Client: The target is the plasmid stabilization system protein ParE from Flavobacteriaceae, with this sequence: MEEVIWTEIAVNDIKIIWQFYAEKDLVVANKIVDKIYLTGKNIKYPQQYQIDETLGLPFRRMIVMHFKLIYIEFENKILITNVFDTRQDPSKLKL

The starting nanobody is: QVQLQESGGGLVQAGGSLRLSCAASGNVSDILYMGWYRQAPGKERELVAGIFDTGIILYADSVKGRFTISRDNAKNTVYLQMNSLKPEDTAVYYCAVVVIRRGRFRSLYKYWGQGTQVTVSS

Backbone model:
């Protein structure tokens, strides 16, 4: 099992996501953040997950609900670099 | 927007060296990653080396020990020192940059250079 590391950028992304949803419903915001962290923590066999179509290698992605986790593999570790709300950031769909 | 200007390609004999440069300009305040890719005729573009804002560096297995990636943050420039070149290294080499754009949520955008030819003769 590879060590999973969250960058400062990724943690800030999660914080921004939490703030956005907490304005509507704190219980929902907490559930979203918990699911994002759990999904990232449990990334295994990272080469089996999808290469991110927009960014290409070395970037890979994991989808959780309507969020995208961007990560890379290095030295038997997983680095999660960013977390996006795919419904709030249409620029990720630009060709 | 972001513009990438590659230089340093050319023709070299096997065993020789080349140094590629790629300068990023325009809206480059938040560069997450800069990387080198290559595409030989009839093949898909492949990752050669990449460097992250954290200092993490990745190499393709085929170039480890021969190629060195580095960057100059003040100039937003990435370099690829290519030593012990082989005919198999012949390809068009492309620079790419991934930048962070800020808004309600952060976004990632990728930009490509136009490519520079590297030809290694036997």
């Amino acid at each position: 099992m590879e060590e999973v590391i969250w960058t400062e950028i990724a943690v800030n992304d999660i914080k921004i996501i939490w703030q956005f949803y907490a304005e509507k419903d704190l219980v929902v915001a907490n559930k979203i953040v918990d699911k994002i962290y759990l999904t990232g923590k449990n990334i295994k066999y990272p080469q089996q997950y999808q290469i991110d179509e927009t960014l290409g290698l070395p970037f890979r992605r994991m989808i959780v609900m309507h969020f995208k986790l961007i990560y890379i593999e290095f030295e038997n570790k997983i680095l999660i670099t960013n977390v996006f709300d795919t419904r709030q950031d249409p620029s990720k769909l630009k060709l | 927007q972001v513009q990438l200007q590659e230089s340093g390609g050319g023709l070299v004999q096997a065993g020789g060296s080349l140094r590629l440069s790629c300068a990023a300009s325009g809206n480059v305040s938040d560069i997450l990653y800069m990387g080198w890719y290559r595409q030989a005729p009839g093949k898909e573009r492949e990752l050669v080396a990449g460097i992250f804002d954290t200092g993490i560096i990745l190499y393709a297995d085929s170039v480890k020990g021969r190629f060195t990636i580095s960057r100059d943050n003040a100039k937003n420039t990435v370099y690829l020192q290519m030593n012990s070149l082989k005919p198999e290294d012949t390809a068009v080499y492309y620079c790419a940059v991934v930048v962070i754009r800020r808004g309600r949520f952060r976004s990632l955008y990728k930009y490509w250079g136009q490519g520079t030819q590297v030809t290694v003769s036997s």

Consultant: Every structure and effect here is computed rather than measured, based on how a structure prediction model rates the interface.

Client: Numbering each chain sequentially, the first trial makes L58H and F105M in the nanobody. What do they do?

Consultant: Leu58 in CDR2 rests on the target's Pro58 and Phe74, and Phe105 in CDR3 on its Ile16, Ile17, Phe20, Asp85 and Gln88. The variant scores far below the start and has no reliable placement. A polar histidine may suit that nonpolar patch poorly, but losing the phenyl ring could also matter.

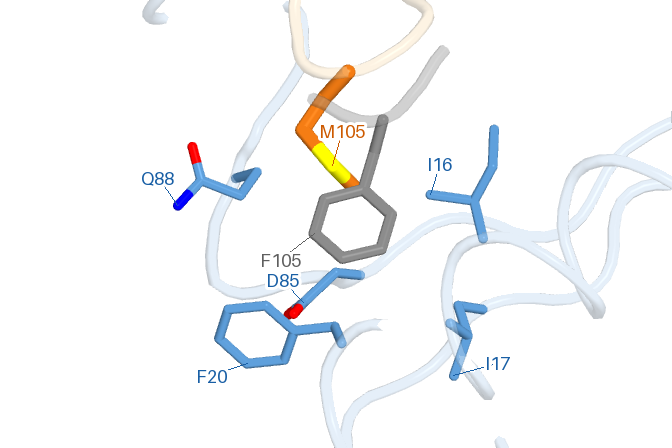
F105M near target Ile16, Ile17 and Phe20, with the old side chain gray, the new one orange and target residues blue. Only one of the repeated predictions is pictured each time, with dashes for its possible hydrogen bonds; the discussion ignores those that don't recur across predictions.

Client: What about L58F with K110M?

Consultant: Besides Leu58, this replaces Lys110 in CDR3, which lies against the target's Leu55 and hydrogen bonds to its backbone. It ranks worse, and the binding geometry is uncertain. Phenylalanine may be too bulky, and methionine's side chain cannot donate that bond. The start remains the best design so far.

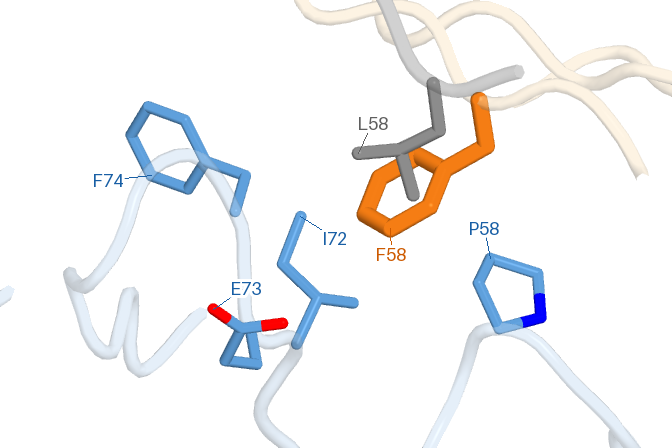
L58F beside target Pro58, Ile72 and Phe74.

Client: And L32Q with F52L?

Consultant: Leu32 in CDR1 touches the target's Phe59, while Phe52 in CDR2 covers its Pro58, Phe59 and Ile72. The pair comes out ahead in the prediction and is carried forward. Gln32 meets Ile9 and hydrogen bonds to Asn82 and the Thr81 backbone, while Leu52 keeps Phe59 and Ile72. An amide plausibly suits that strand's polar groups, though neither substitution is tested alone.

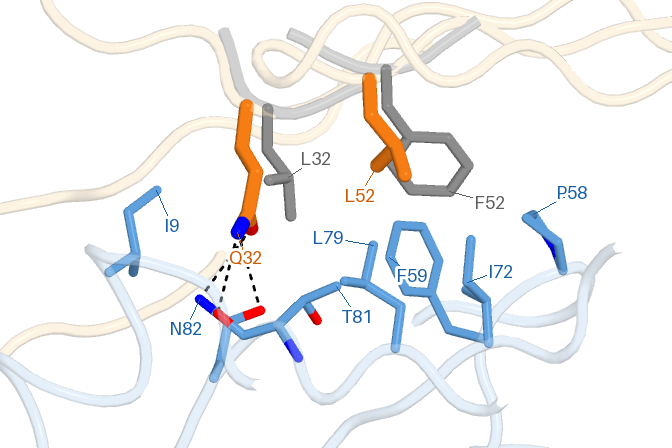
F52L and L32Q among target Ile9, Phe59, Ile72, Thr81 and Asn82.

Client: How do F105V and R106S fare on that design?

Consultant: Phe105 now touches the target's Ile16, Phe20 and Gln88, and its neighbor Arg106 forms a salt bridge with Asp13 on a target helix. Computed binding goes down. Val105 finds no lasting partner and Ser106 only grazes Phe84, so the lost charge pair, the lost packing or both may be responsible.

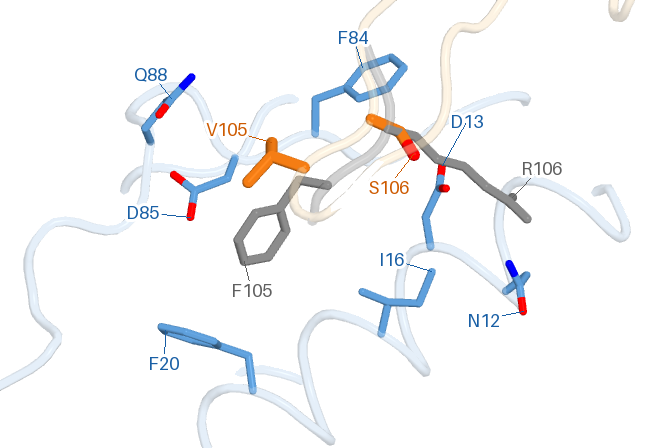
F105V and R106S near target Asp13, Ile16, Phe20 and Phe84.

Client: Suppose Q32M, L58A, V98T and R106S come together.

Consultant: They replace the hydrogen-bonding Gln32, the salt-bridging Arg106, Leu58 on the target's Pro58 and Ile72, and CDR3's Val98 on its Leu55. The calculation strongly disfavors this and settles on no dependable complex. Polar bonds and nonpolar packing are probably weakened at once.

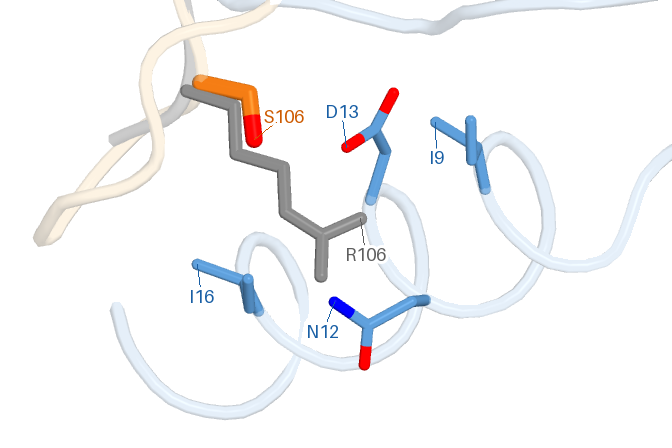
R106S beside target Asn12, Asp13 and Ile16.

Client: What happens with I56H and R106M?

Consultant: Ile56 in CDR2 sits against Phe74 and Leu79 on the target's strands, and Arg106 pairs with Asp13. The result scores below the best design so far. His56 and Met106 keep those neighbors, but the salt bridge is gone. Mere contact probably cannot replace a matching charge, and histidine may be too polar for its spot.

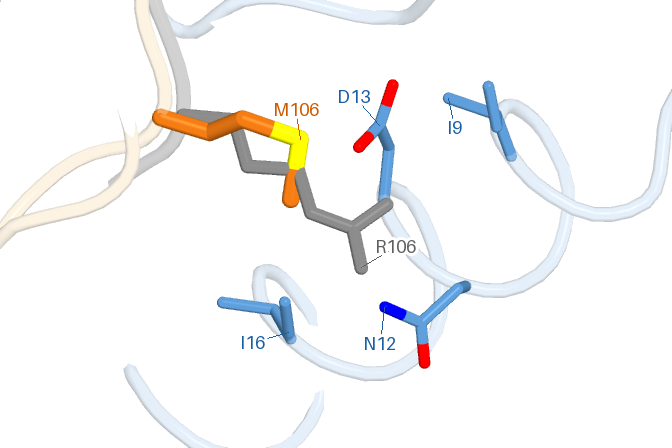
R106M near target Asp13 and Ile16.

Client: And Q32N with I56V?

Consultant: Each trims one carbon, from Gln32 at the target's Ile9, Thr81 and Asn82, and from Ile56 at its Phe74 and Leu79. This comes out behind in the prediction. Val56 keeps both partners, whereas Asn32 loses the hydrogen bonds and only brushes the surface, suggesting that the amide needs glutamine's reach.

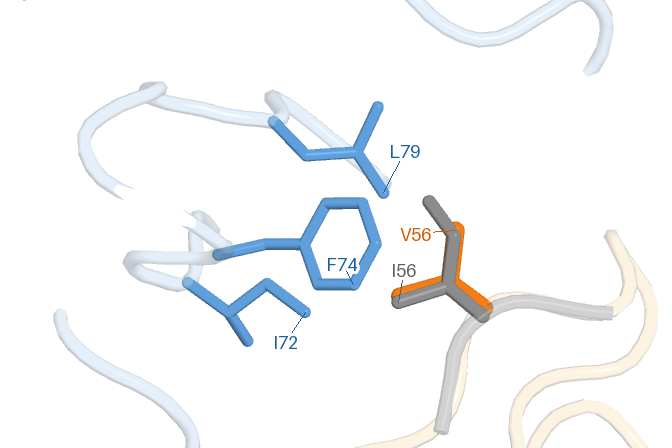
I56V facing target Ile72, Phe74 and Leu79.

Client: What of Y33V, F105Y, R106G and S107G?

Consultant: Tyr33 in CDR1 lies over the target's Pro58 and Phe59. Phe105 and Arg106 hold their helix contacts, and Ser107 skims its Phe84 and Pro90. The variant ranks far worse, with no trustworthy arrangement. A ring and a charge are removed, and adjacent glycines may loosen CDR3, so no single cause stands out.

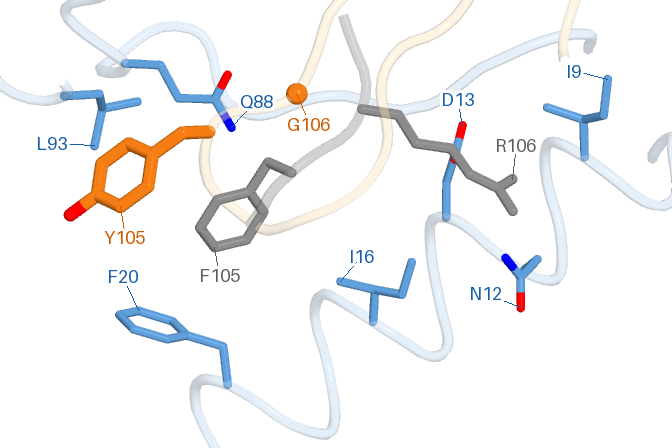
F105Y and R106G near target Asp13, Ile16, Phe20 and Gln88.

Client: How about I56V with I100Y?

Consultant: Ile56 contacts the target's Phe74 and Leu79, while Ile100 in CDR3 hardly reaches its Ile9. Computed binding goes up sharply, making this the best design so far. Val56 keeps the same partners. Tyr100 lies against Ile9 and Phe84 and hydrogen bonds to Asp13, and Arg106 gains Ile16 and Phe84. The new contacts point toward tyrosine, whose ring and hydroxyl suit this mixed surface, although it is not tested alone.

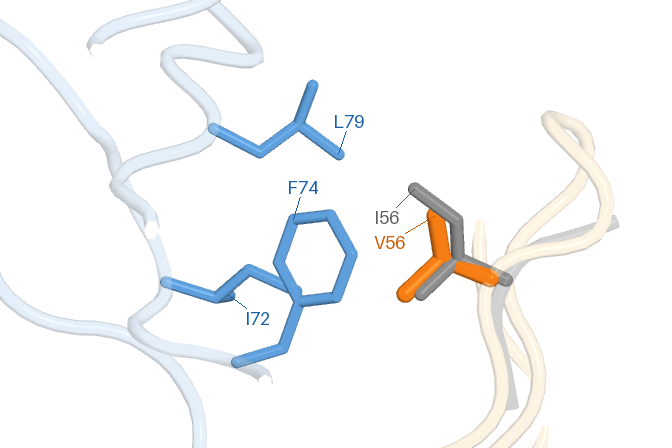
I56V with target Phe74 and Leu79 nearby.

Client: From there, what do V99I, Y100I, R102Y and Y109D do?

Consultant: All are in CDR3. Tyr100 has the contacts just described, Arg102 lightly touches the target's Ile9 and Asn12, and Val99 and Tyr109 have no regular partner. The set scores far below the best design so far. Ile100 keeps only Ile9, and the other new residues make no stable contact. This fits an important role for Tyr100, though the others could alter the loop's shape.

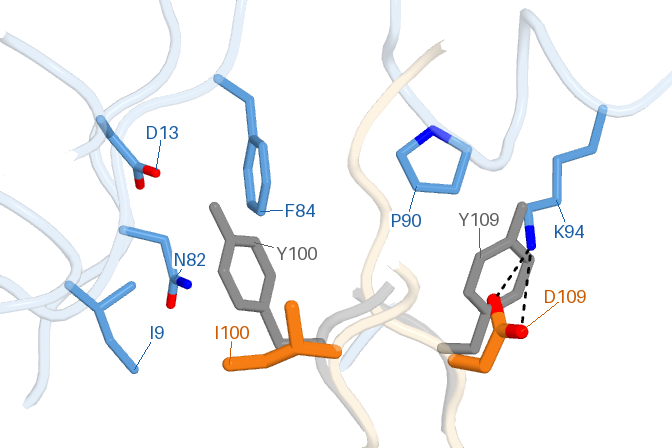
Y100I and Y109D with target Ile9, Asp13, Phe84 and Pro90.

Client: And V98L with S107I?

Consultant: Val98 touches the target's Leu55, and Ser107 just grazes its Phe84. The pair is heavily disfavored by the calculation. Leu98 adds Phe59 and Ile107 reaches Lys92, but the nanobody's Tyr100 and Arg106 both lose Phe84. CDR3 may shift at a cost that outweighs its new contacts.

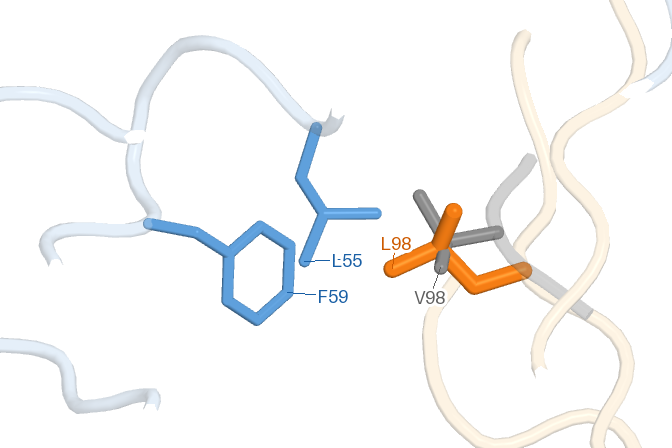
V98L next to target Leu55 and Phe59.

Client: What follows from Y33S, L58W, F105L and S107K?

Consultant: Tyr33 covers the target's Pro58 and Phe59, and Leu58 its Pro58, Ile72 and Phe74. Phe105 now sits by Gln88 and Pro90, with Ser107 near Phe84. This ranks much worse, and the prediction cannot place it convincingly. Serine may leave a gap and tryptophan may crowd the patch, but that is conjecture.

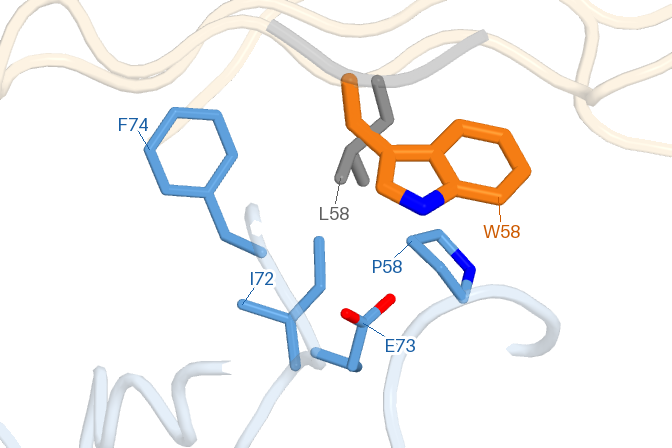
L58W beside target Pro58, Ile72 and Phe74.

Client: What about F105V with K110R?

Consultant: Phe105 touches the target's Gln88 and Pro90, and Lys110 bonds to its Leu55 backbone. The variant scores about level, so the best design so far stays. Val105 keeps Gln88, while Arg110 bonds to the backbones of Leu55 and Leu57. Either both substitutions are tolerated here or a gain offsets a loss.

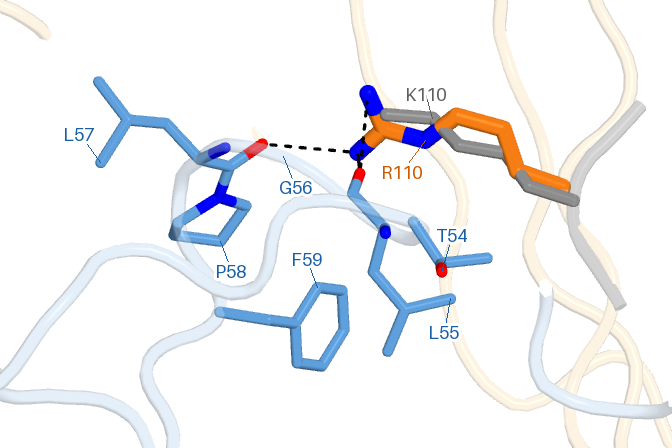
K110R along the target loop containing Leu55 and Leu57.

Client: And L52Y, V98N, Y100F and S107N?

Consultant: Leu52 meets the target's Ile72, Val98 its Leu55, Tyr100 its Ile9, Asp13 and Phe84, and Ser107 the fringe of Phe84. Computed binding drops steeply, leaving no credible placement. Possible causes include crowding at 52, a polar group against Leu55 and the missing hydroxyl at 100.

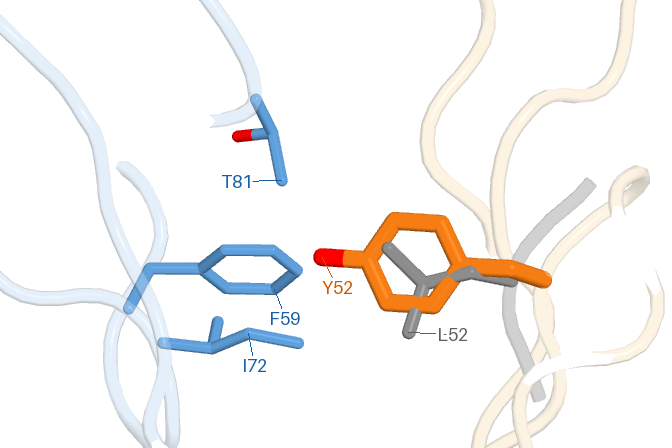
L52Y near target Phe59, Ile72 and Thr81.

Client: How do R106H and S107M compare?

Consultant: Arg106 makes its salt bridge with the target's Asp13 and touches Ile16 and Phe84, which Ser107 also skims. They come out behind in the prediction. His106 hydrogen bonds to Asp13 and the Val83 backbone, while Met107 makes only glancing contacts. A mostly neutral histidine probably cannot match arginine's charge pairing.

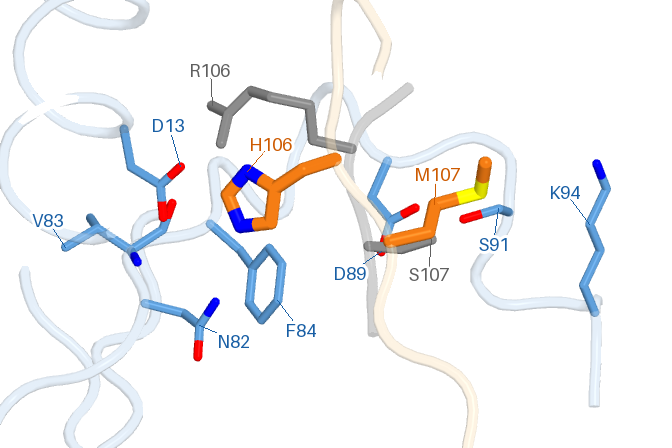
R106H and S107M near target Asp13, Val83, Phe84 and Asp89.

Client: What do V56L and K110V give?

Consultant: Val56 rests on the target's Phe74 and Leu79, and Lys110 on its Leu55. The design ranks worse. Leu56 loses Leu79, and Val110 still touches Leu55 but lacks the backbone hydrogen bond. Either loss could contribute, so nonpolar character alone seems insufficient.

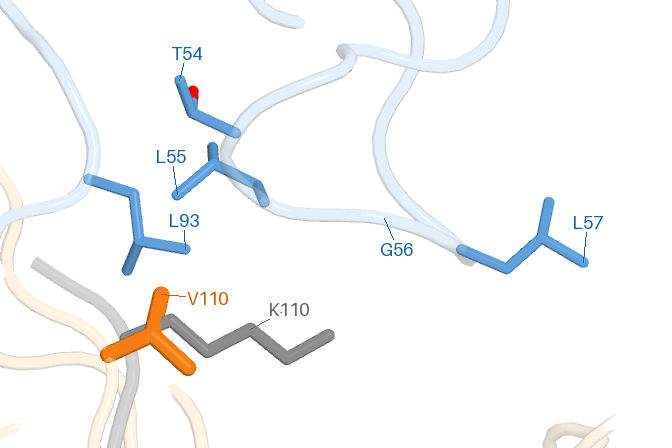
K110V beside target Leu55, Gly56 and Leu57.

Client: What about Y33W, V98I, F105Y and Y109D?

Consultant: Tyr33 lies on the target's Pro58 and Phe59, Val98 on its Leu55, and Phe105 on its Gln88 and Pro90, while Tyr109 has no consistent partner. The calculation favors this set, which becomes the best design so far. Trp33 keeps both neighbors, Ile98 and the unchanged Leu52 gain Phe59, Tyr105 meets Gln88 and Asp89, and Asp109 stays clear. Fuller packing around Phe59 is a plausible reason, but the credit cannot be divided.

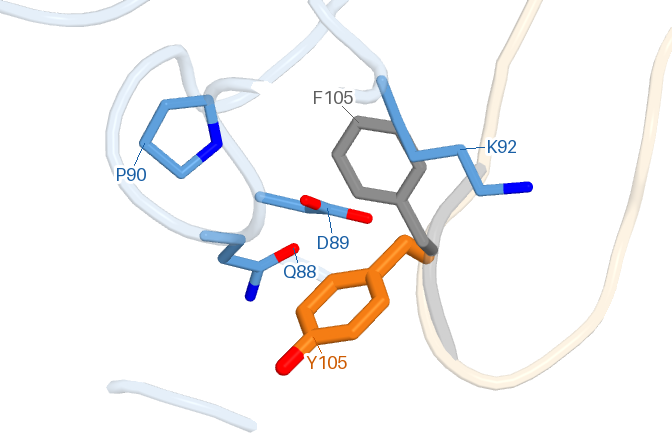
F105Y near target Gln88, Asp89 and Pro90.

Client: And I98V with Y100L on that design?

Consultant: Ile98 spans the target's Leu55 and Phe59, and Tyr100 links its Ile9, Asp13 and Phe84. The variant scores below the best design so far. Val98 loses Phe59, Leu100 retains only Ile9, and the nanobody's Arg106 loses some contact too. Like isoleucine, leucine offers neither the ring nor the hydroxyl that this site seems to reward.

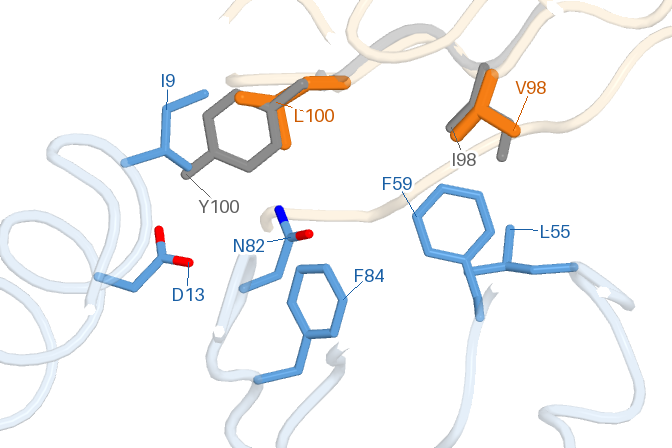
Y100L and I98V among target Ile9, Asp13, Leu55, Phe59 and Phe84.

Client: What do W33I and K110M do?

Consultant: Trp33 covers the target's Pro58 and Phe59, and Lys110 bonds to its Leu55 backbone. The pair falls far behind in the prediction. Ile33 touches only Phe59, and Met110 touches Leu55 without the hydrogen bond. The nanobody's Leu52 and Leu58 also lose Phe59 and Pro58 respectively, suggesting a looser grip on the whole target loop.

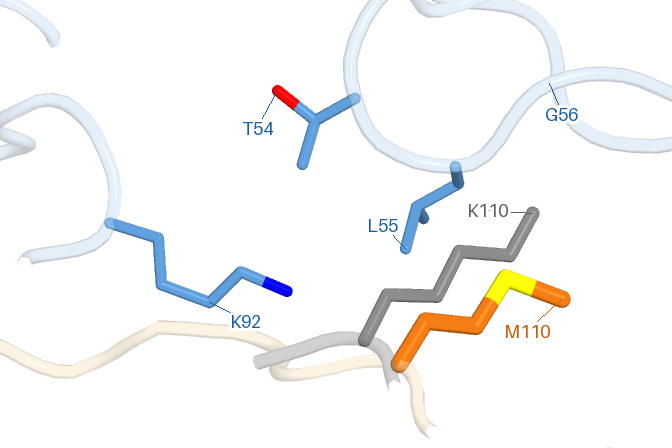
K110M next to target Leu55 and Gly56.

Client: Which design is best overall?

Consultant: The one carrying L32Q, Y33W, F52L, I56V, V98I, I100Y, F105Y and Y109D. It ranks far better than the start, with a confidently predicted interface. Its sequence is: QVQLQESGGGLVQAGGSLRLSCAASGNVSDIQWMGWYRQAPGKERELVAGILDTGVILYADSVKGRFTISRDNAKNTVYLQMNSLKPEDTAVYYCAVIVYRRGRYRSLDKYWGQGTQVTVSS

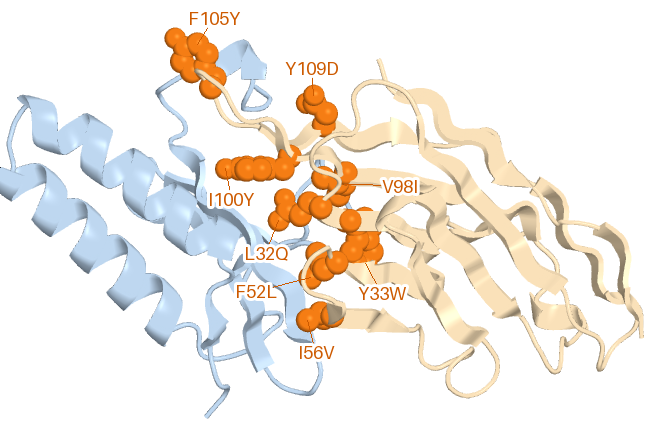
The whole final complex, with the target pale blue, the nanobody pale orange and side chains that differ from the start as orange spheres.

Client: So what does this target want from a binder?

Consultant: The predictions favor close nonpolar cover of the target's Leu55, Pro58 and Phe59, using a large aromatic at nanobody position 33 and isoleucine at 98, supported by framework Leu47 and a hydrogen bond from Tyr37 to the target's Leu57 backbone. Over the target's Ile72, Phe74 and Leu79, they favor moderate aliphatic side chains: Leu52, Val56 and Leu58.

They also favor polar groups with enough reach: Gln32 for the target's Thr81 and Asn82, Tyr100 and positively charged Arg106 for its Asp13 and nearby Phe84, and lysine or arginine at 110 for its Leu55 backbone. Positions 105 and 109 appear more tolerant.

Since substitutions always come in groups, the cautions are inferences. The predictions argue against losing the ring at 33, replacing Leu58, shortening Gln32, using an aliphatic residue at 100, removing the charge at 106 or 110, or adding bulk at 107.